# Substitutions in a minibinder against a G39P domain-containing protein

The target was the replicative helicase inhibitor G39P N-terminal domain-containing protein from Bacillota.

Target sequence: MTRKEIMQLLGIATANFPSLQEKDLKPTAILWEKTLSDVPYQVAENALIKVLSTSKFFPTVAEIREAIVAITEPRKLDAIEAWDLIVQAIRKYGFYREPQAMESLPEDVARMARRFTWRELCHNENPDTLRAQFRMAWETESKREKEMSVLPTDIRELIGTVSNQLVMDRPPLRLVKKVD

Starting binder sequence: SAFAREADEYIAFAVDIFRRYLGDRDAEDERRRGGTEERRRRARRRDERAAEILRRKLEEQLLS

Here is the predicted structure of the unmutated complex.
């Protein structure tokens, strides 16, 4: 969004709160510009109107961002659907064709499959336990991804930077001697 | 000021989301590797430091 579009949103919000129409909202405009500029205007306007229709208070950025996710959230595969795709990929490609299997899967499914490893998915002795573990991990990751999608793009990138520092600060893994 | 208060509220919201992200990742690691009280304590300290780093970076970005 442009600065003019941010000011237009702010105008809509203040129109609903007469006590704020005389207040200097330049600080709010700066914050909204920093935290909402990655969103198309029409999406942000729809989200704002949603918040205004359900709240007695001036909208916070957090409320607007949550409404944006609620409006724009695409239908996501549920855990059962995602597991079925993995089972189909195992049947079609087998253990020795992991690259082809990963390429056949939606990116979010492939990412989760890699976290379990293809070996474990193909060769597990207790498939019912593996399925339950996968479904739990899928639901947890889906909730986490939804929560992260509330944040602006630049803040998500900053979180990625801090997360990389966290990995670098982990104690070194113990080196395991190679056995010939 | 009013701007600082609004920015601090949003920073707290973002940092809370990050704390939940780290906690969920730690819980997943514990399910895979098993957990000891020492491992949990180390993870909590690491996560608290990471959350503080994010807070300071957001304060620099939004309040400067």
């Amino acid at each position: 969004m442009t600065r003019k579009e941010i000011m237009q949103l702010l105008g809509i919000a203040t129109a609903n709160f007469p006590s704020l129409q005389e207040k200097d909202l330049k600080p709010t405009a700066i914050l909204w510009e920093k935290t909402l500029s990655d969103v198309p205007y029409q999406v942000a306007e729809n989200a704002l109107i949603k918040v205004l229709s359900t709240s007695k208070f001036f909208p916070t950025v957090a409320e607007i961002r949550e409404a944006i996710v609620a409006i724009t959230e695409p239908r996501k595969l549920d855990a059962i659907e995602a597991w079925d795709l993995i089972v189909q990929a195992i049947r079609k490609y087998g253990f020795y064709r992991e690259p082809q299997a990963m390429e056949s899967l939606p990116e979010d499914v492939a990412r989760m499959a890699r976290r379990f490893t293809w070996r474990e998915l193909c060769h597990n002795e207790n498939p019912d336990t593996l399925r339950a573990q996968f479904r739990m991990a899928w639901e947890t990751e889906s909730k986490r991804e939804k929560e992260m999608s509330v944040l602006p793009t630049d803040i998500r990138e900053l979180i990625g930077t801090v997360s990389n520092q966290l990995v670098m600060d982990r104690p070194p893994l113990r080196l395991v001697k190679k056995v010939d | 000021s009013a701007f600082a208060r609004e920015a601090d509220e949003y920073i707290a919201f973002a940092v809370d989301i990050f704390r939940r992200y780290l906690g969920d990742r730690d819980a997943e690691d514990e399910r895979r590797r098993g957990g000891t009280e020492e491992r949990r304590r180390r993870a909590r300290r690491r996560d608290e430091r990471a959350a503080e780093i994010l807070r300071r970076k957001l304060e620099e970005q939004l309040l400067s």

Every structure and binding outcome described here was predicted by computation, not measured.

## 1. I17F/Q61S

Binder residue I17, in helix 1, rested against target M148 and L151. Q61, in helix 2, made a hydrogen bond to target D154 and a backbone hydrogen bond to K34. Once I17F/Q61S was made, the predicted interaction was severely undermined, and the starting design was kept.

No reliable binding arrangement emerged. Phenylalanine may have crowded its site, or serine may have been too short to reach D154, but the pairing left the cause unresolved.

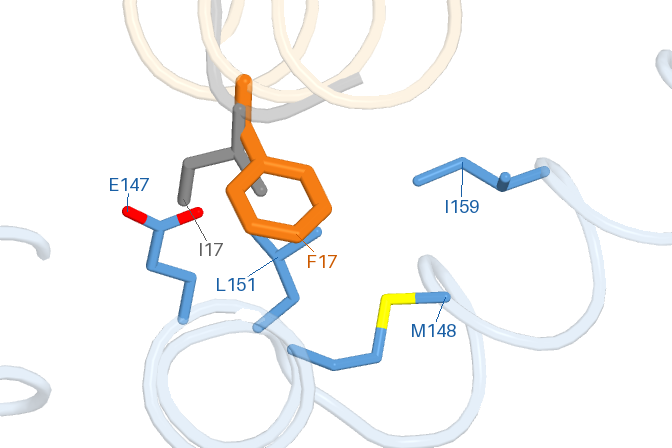
I17F is shown with target E147, M148, L151 and I159, with the old side chain gray, the new one orange and target residues blue. These views use one predicted model apiece and draw its polar contacts as dashes; a bond that most other predictions lack is treated as absent in the text.

## 2. K57T

K57, in binder helix 2, lay against target L158 and V162. In terms of predicted binding, K57T was neither a gain nor a loss, and it was not carried forward.

Threonine reached L158 but not V162, and binder Q61 lost its hydrogen bond to D154. The long lysine side chain apparently contributed little that was essential.

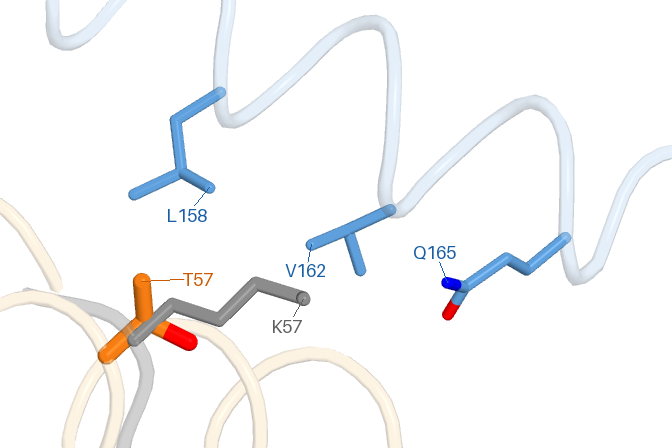
K57T is shown with target L158, V162 and Q165.

## 3. L54H

L54, also in binder helix 2, packed against target L158 and I159. With L54H, predicted binding got much worse, so leucine stayed.

The binder could no longer be placed with confidence. Histidine's rigid, polar ring was probably a poor match for nonpolar neighbors that offered its nitrogens no side-chain hydrogen bonds.

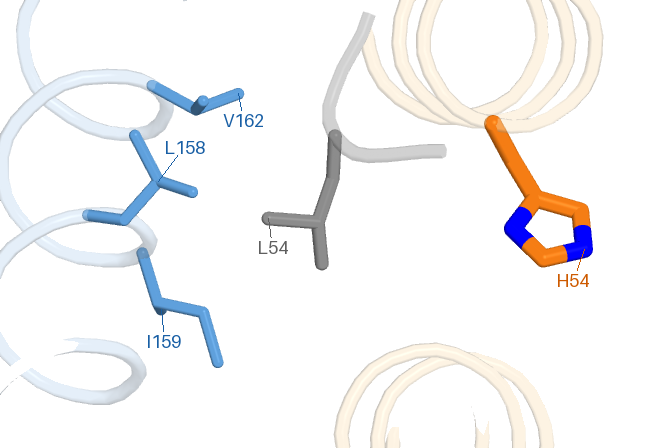
L54H is overlaid on the earlier design's pose beside target L158, I159 and V162.

## 4. R25W

R25, in binder helix 1, sat near the similarly charged target R170. R25W left the modelled interaction about as strong as before and was not retained.

Tryptophan removed the charge pairing and lay against target D169, R170 and P171. These new contacts brought no evident benefit, suggesting that this patch offered little to an aromatic ring.

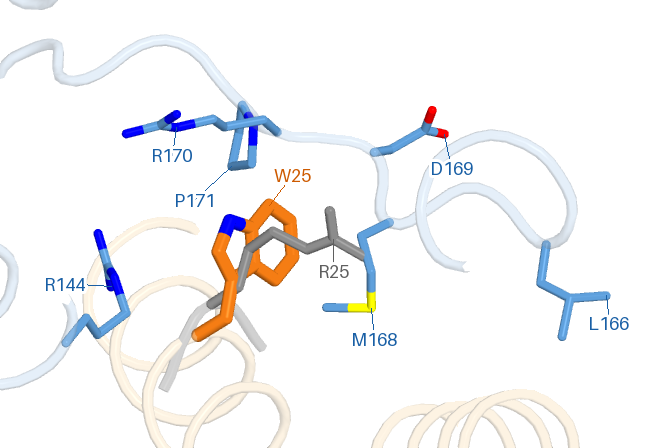
R25W is shown with target R144, D169, R170 and P171.

## 5. L22W

L22, in binder helix 1, had no consistent contact with the target. L22W seemed to diminish predicted affinity and was set aside.

Tryptophan reached target M148. Binder D26 and D47 also formed salt bridges with target R170, and binder D29 met target L173. These gains did not explain the decline, although the larger ring might have disturbed the binder's own packing.

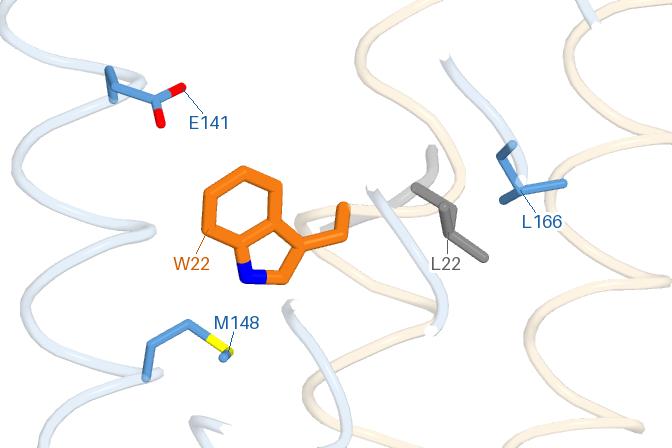
L22W is shown with target E141, M148 and L166.

## 6. E28W/L58W

E28, in binder helix 1, formed a salt bridge with target R115, while L58, in helix 2, nestled against target I155 and L158. Per the model, E28W/L58W greatly impaired recognition, and neither substitution was kept.

The prediction gave no dependable complex. Losing the salt bridge or forcing a bulky ring into a leucine-sized space could each have been responsible.

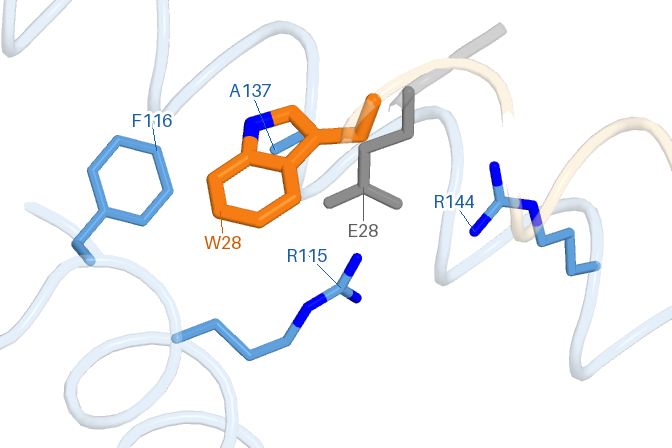
E28W is shown with target R115, F116, A137 and R144.

## 7. R25F/L54V

Binder R25 lay near target R170, and binder L54 touched target L158 and I159. Once R25F/L54V was made, the predicted interaction weakened, leaving the starting design as the best so far.

F25 contacted target M168 and R170, while V54 touched I159 and V162 but no longer L158. Binder K57 lost V162, and binder R32 gained target P171 and L173. Because position 25 had tolerated tryptophan, the shorter, less helix-friendly valine was the likelier cause, though it was not tested alone.

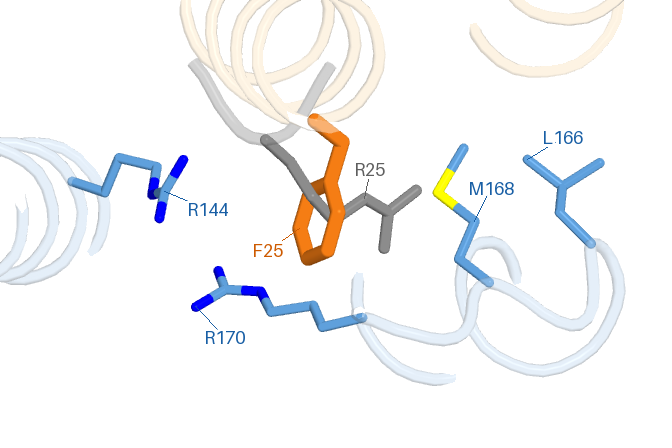
R25F is shown with target R144, L166, M168 and R170.

## 8. A14W

A14, in binder helix 1, only grazed target L151. In terms of predicted binding, A14W was a large step backward, and alanine was retained.

No convincing bound structure was found. Alanine's light contact may have suggested spare room, but the space was probably far too tight for tryptophan.

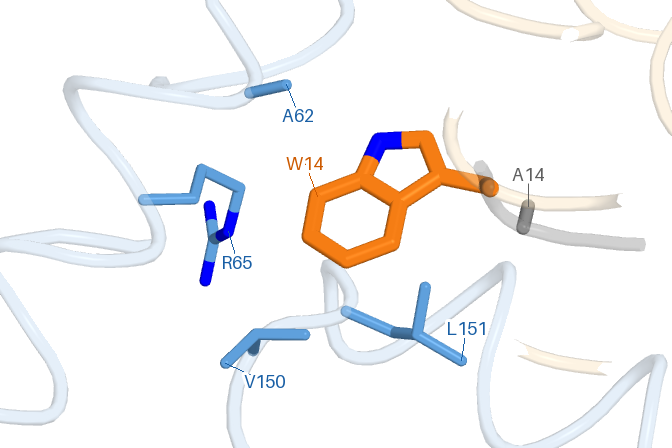
A14W is shown with target A62, R65, V150 and L151.

## 9. L58N/L62N

Late in binder helix 2, L58 touched target I155 and L158, while L62 leaned on target K34 and made a backbone hydrogen bond to it. With L58N/L62N, predicted binding got much worse, and both leucines stayed.

The binder's placement became uncertain. Asparagine is polar and a poor helix former, so the pair may have weakened both the nonpolar contact and the helix supporting it. Their separate effects were unknown.

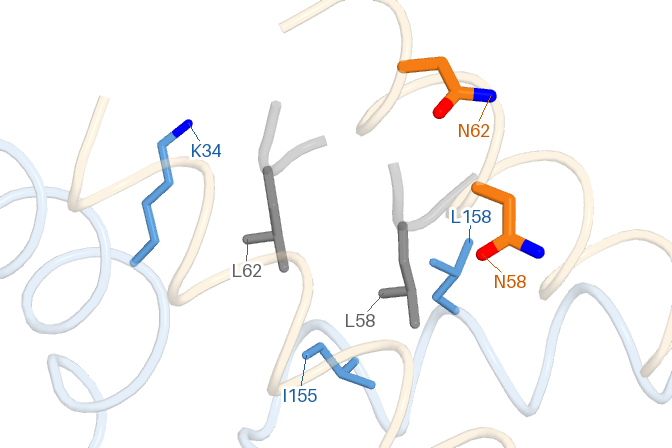
L58N/L62N is overlaid on the earlier design's pose beside target K34, I155 and L158.

## 10. Q61K

Binder Q61 hydrogen-bonded to target D154 and, through a backbone interaction, to K34. Q61K strengthened the predicted interaction and became the best design so far.

Lysine lay against D154 and formed a salt bridge with it. Giving this acidic residue an oppositely charged partner probably accounted for the gain. Elsewhere, binder R32 no longer sat close to the like-charged target R115.

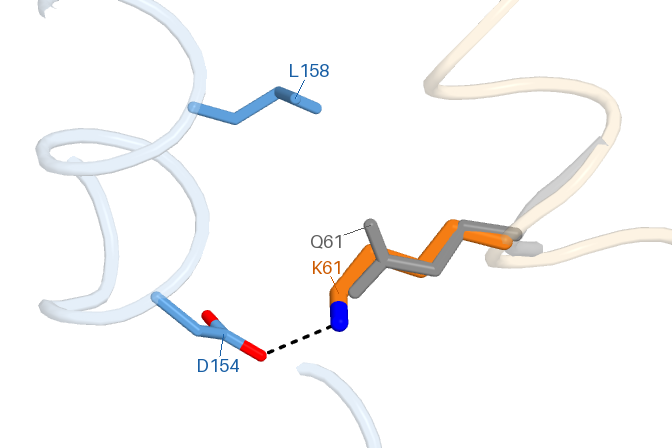
Q61K is shown with target D154 and L158.

## 11. E6G

E6, early in binder helix 1, made a hydrogen bond to target T28. E6G seemed to reduce predicted affinity, so the design with Q61K alone was kept.

Glycine lost that bond and only brushed target L31, while binder R46 came near the like-charged target R170. Beyond these contact changes, glycine's flexibility may have destabilized the helix.

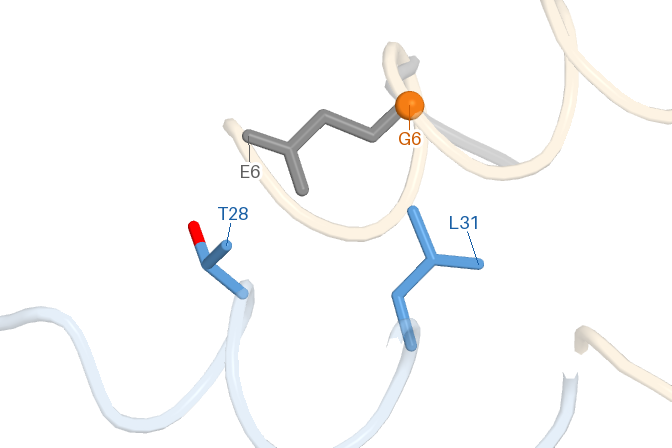
E6G is shown with target T28 and L31.

## 12. Y10F

Y10, in binder helix 1, packed against target T35, V61 and P152. Per the model, Y10F enhanced recognition, and it joined Q61K in the best design so far.

Phenylalanine kept those partners and added target I155. Binder F13 and A14 gained contact with target L151, and binder I17 traded V150 for E147. Binder D24 lost a salt bridge to target K143, and binder R25 left R144. Removing the hydroxyl probably let the ring settle better into a largely nonpolar site.

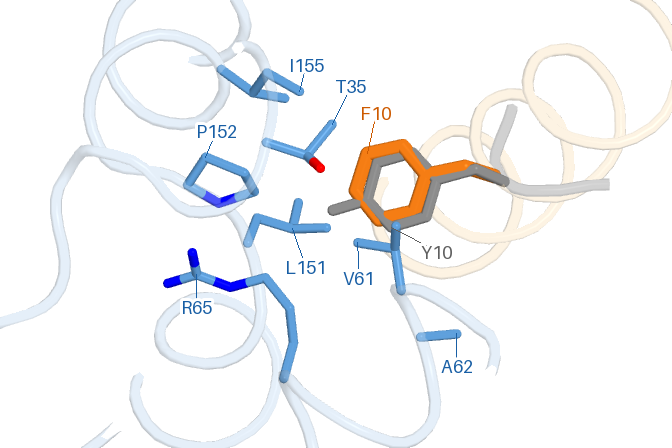
Y10F is shown with target T35, V61, L151, P152 and I155.

## 13. E6D

Binder E6 still hydrogen-bonded to target T28. Once E6D was made, the predicted interaction remained comparable to that of the best design so far, which was kept.

Aspartate left T28, touched target L31 and T60, and hydrogen-bonded to the backbone of V61. Binder A7 and F10 gained target L31 and A62, respectively, while binder R31 lost M136 and binder L62 lost its backbone bond to K34. The T28 bond thus appeared dispensable, pointing toward helix stability as glycine's problem.

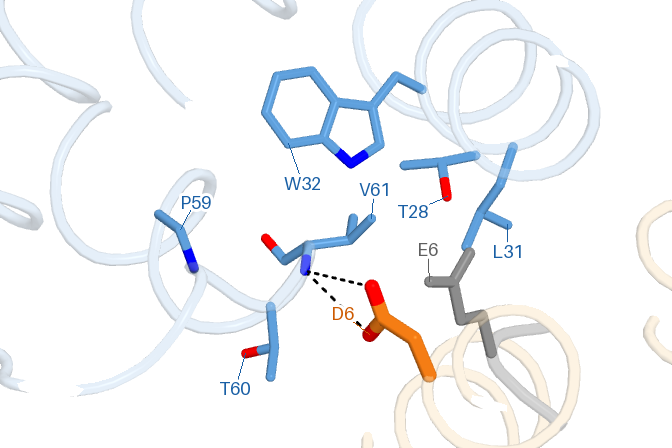
E6D is shown with target T28, L31, T60 and V61.

## 14. F18L

F18, in binder helix 1, rested on target I159 and V162. In terms of predicted binding, F18L was a step backward, and phenylalanine stayed.

Leucine scarcely reached I159 and lost V162. Binder I17 also left target E147, and binder L62 lost its backbone bond to K34. Nonpolar character alone was apparently insufficient, as the site seemed to need the ring's reach and shape.

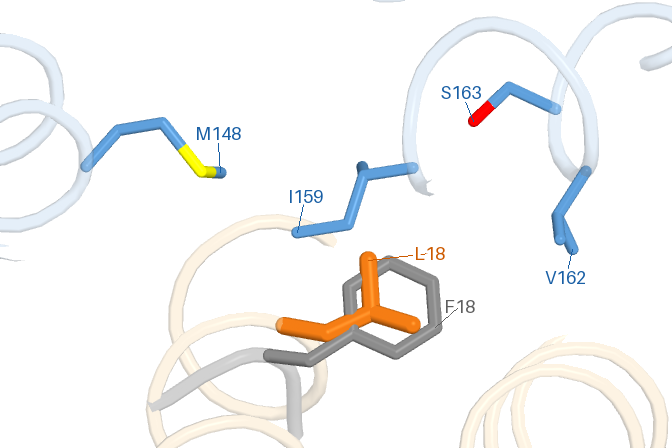
F18L is shown with target M148, I159, V162 and S163.

## 15. A2R/A50L

A2, at the start of binder helix 1, made no regular target contact, and A50, in helix 2, touched target L166. With A2R/A50L, predicted binding got better, and both substitutions were carried forward alongside Y10F/Q61K.

R2 hydrogen-bonded to target T28, while L50 spanned V162, Q165 and L166. Binder F18 gained target S163 and binder S64 made a backbone bond to K34, although binder R31 lost M136. The new polar contact, the broader packing or both could have produced the gain.

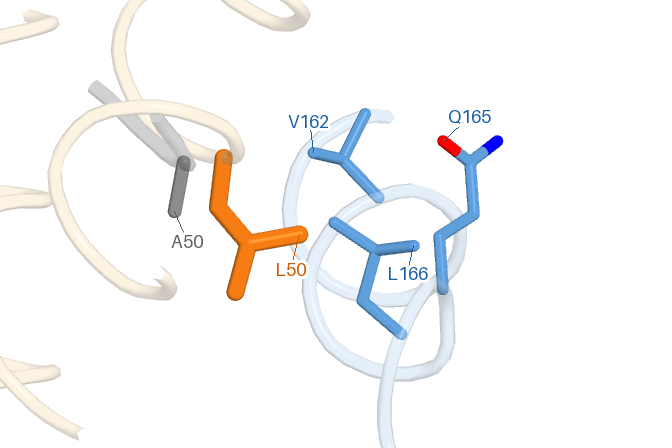
A50L is shown with target V162, Q165 and L166.

## 16. E6D

Binder E6 now shared target T28 with binder R2. In this setting, E6D left the predicted interaction essentially unchanged and was not adopted.

Aspartate lost T28 and only skimmed target L31, while binder R46 approached target R170. These changes resembled those seen with glycine, so contacts did not explain the different outcomes. Glycine's effect on the helix remained a plausible explanation.

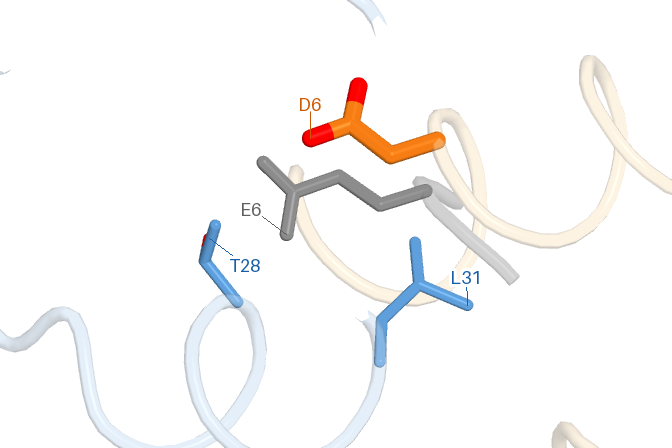
E6D is shown with target T28 and L31.

## 17. I17K/F18W

In binder helix 1, I17 touched target E147, M148 and L151, and F18 touched target I159, V162 and S163. I17K/F18W seemed to diminish predicted affinity, and neither substitution was kept.

The binder shifted on the target. K17 exchanged its packing for a salt bridge with target E66, and W18 gained M148 but lost V162. Binder E28 paired with target R144, while binder R25 neared the like-charged R115. The bonds from binder R20 to target E147 and binder S64 to target K34 disappeared. New salt bridges apparently could not offset the disruption, though neither substitution could be singled out.

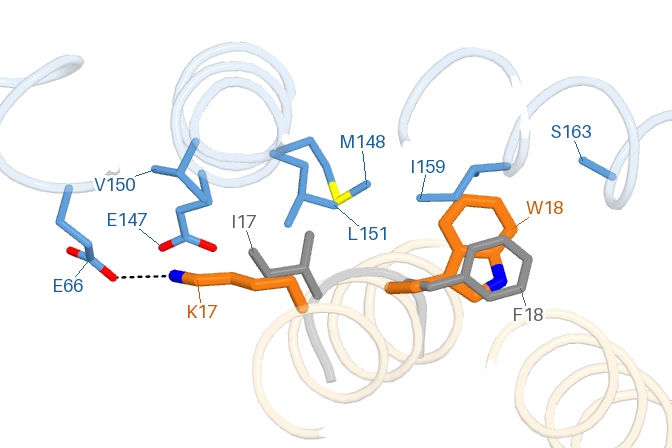
I17K/F18W is shown with target E66, E147, M148, L151, I159 and S163.

## What the target wants from a binder

The best design overall was design 15, carrying A2R/Y10F/A50L/Q61K. It was predicted to bind far better than the starting design, with a confidently modelled interface.

Final binder sequence: SRFAREADEFIAFAVDIFRRYLGDRDAEDERRRGGTEERRRRARRRDERLAEILRRKLEEKLLS

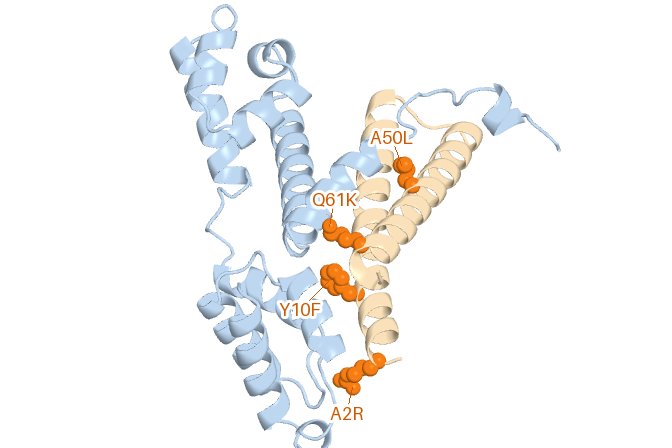
The whole final complex is shown with the target pale blue, the binder pale orange and side chains that differ from the start as orange spheres.

The predictions favored a closely fitted nonpolar face. In binder helix 1, phenylalanine suited position 10, against target T35, V61 and P152, and position 18, against target I159 and V162. Position 14 favored alanine over tryptophan. Binder F3, F13 and I17 completed this face, but their individual contributions were not isolated. In helix 2, L54 and L58 covered target I155, L158, I159 and V162, and L50 extended the packing around L166.

Among polar contacts, the predictions most clearly favored lysine at binder position 61, opposite target D154. R2 reached target T28, although its benefit could not be separated from that of L50. Binder R20 and E28 formed salt bridges with target E147 and R115. Positions 6, 25 and 57 tolerated aspartate, tryptophan and threonine, respectively, without improvement.

The predictions argued against tryptophan at binder positions 14 and 22, histidine at 54, leucine at 18 and glycine at 6. Paired substitutions that altered I17 or L58 also fared poorly. Overall, side chains that matched their site in size and chemistry were favored over those that merely added contacts.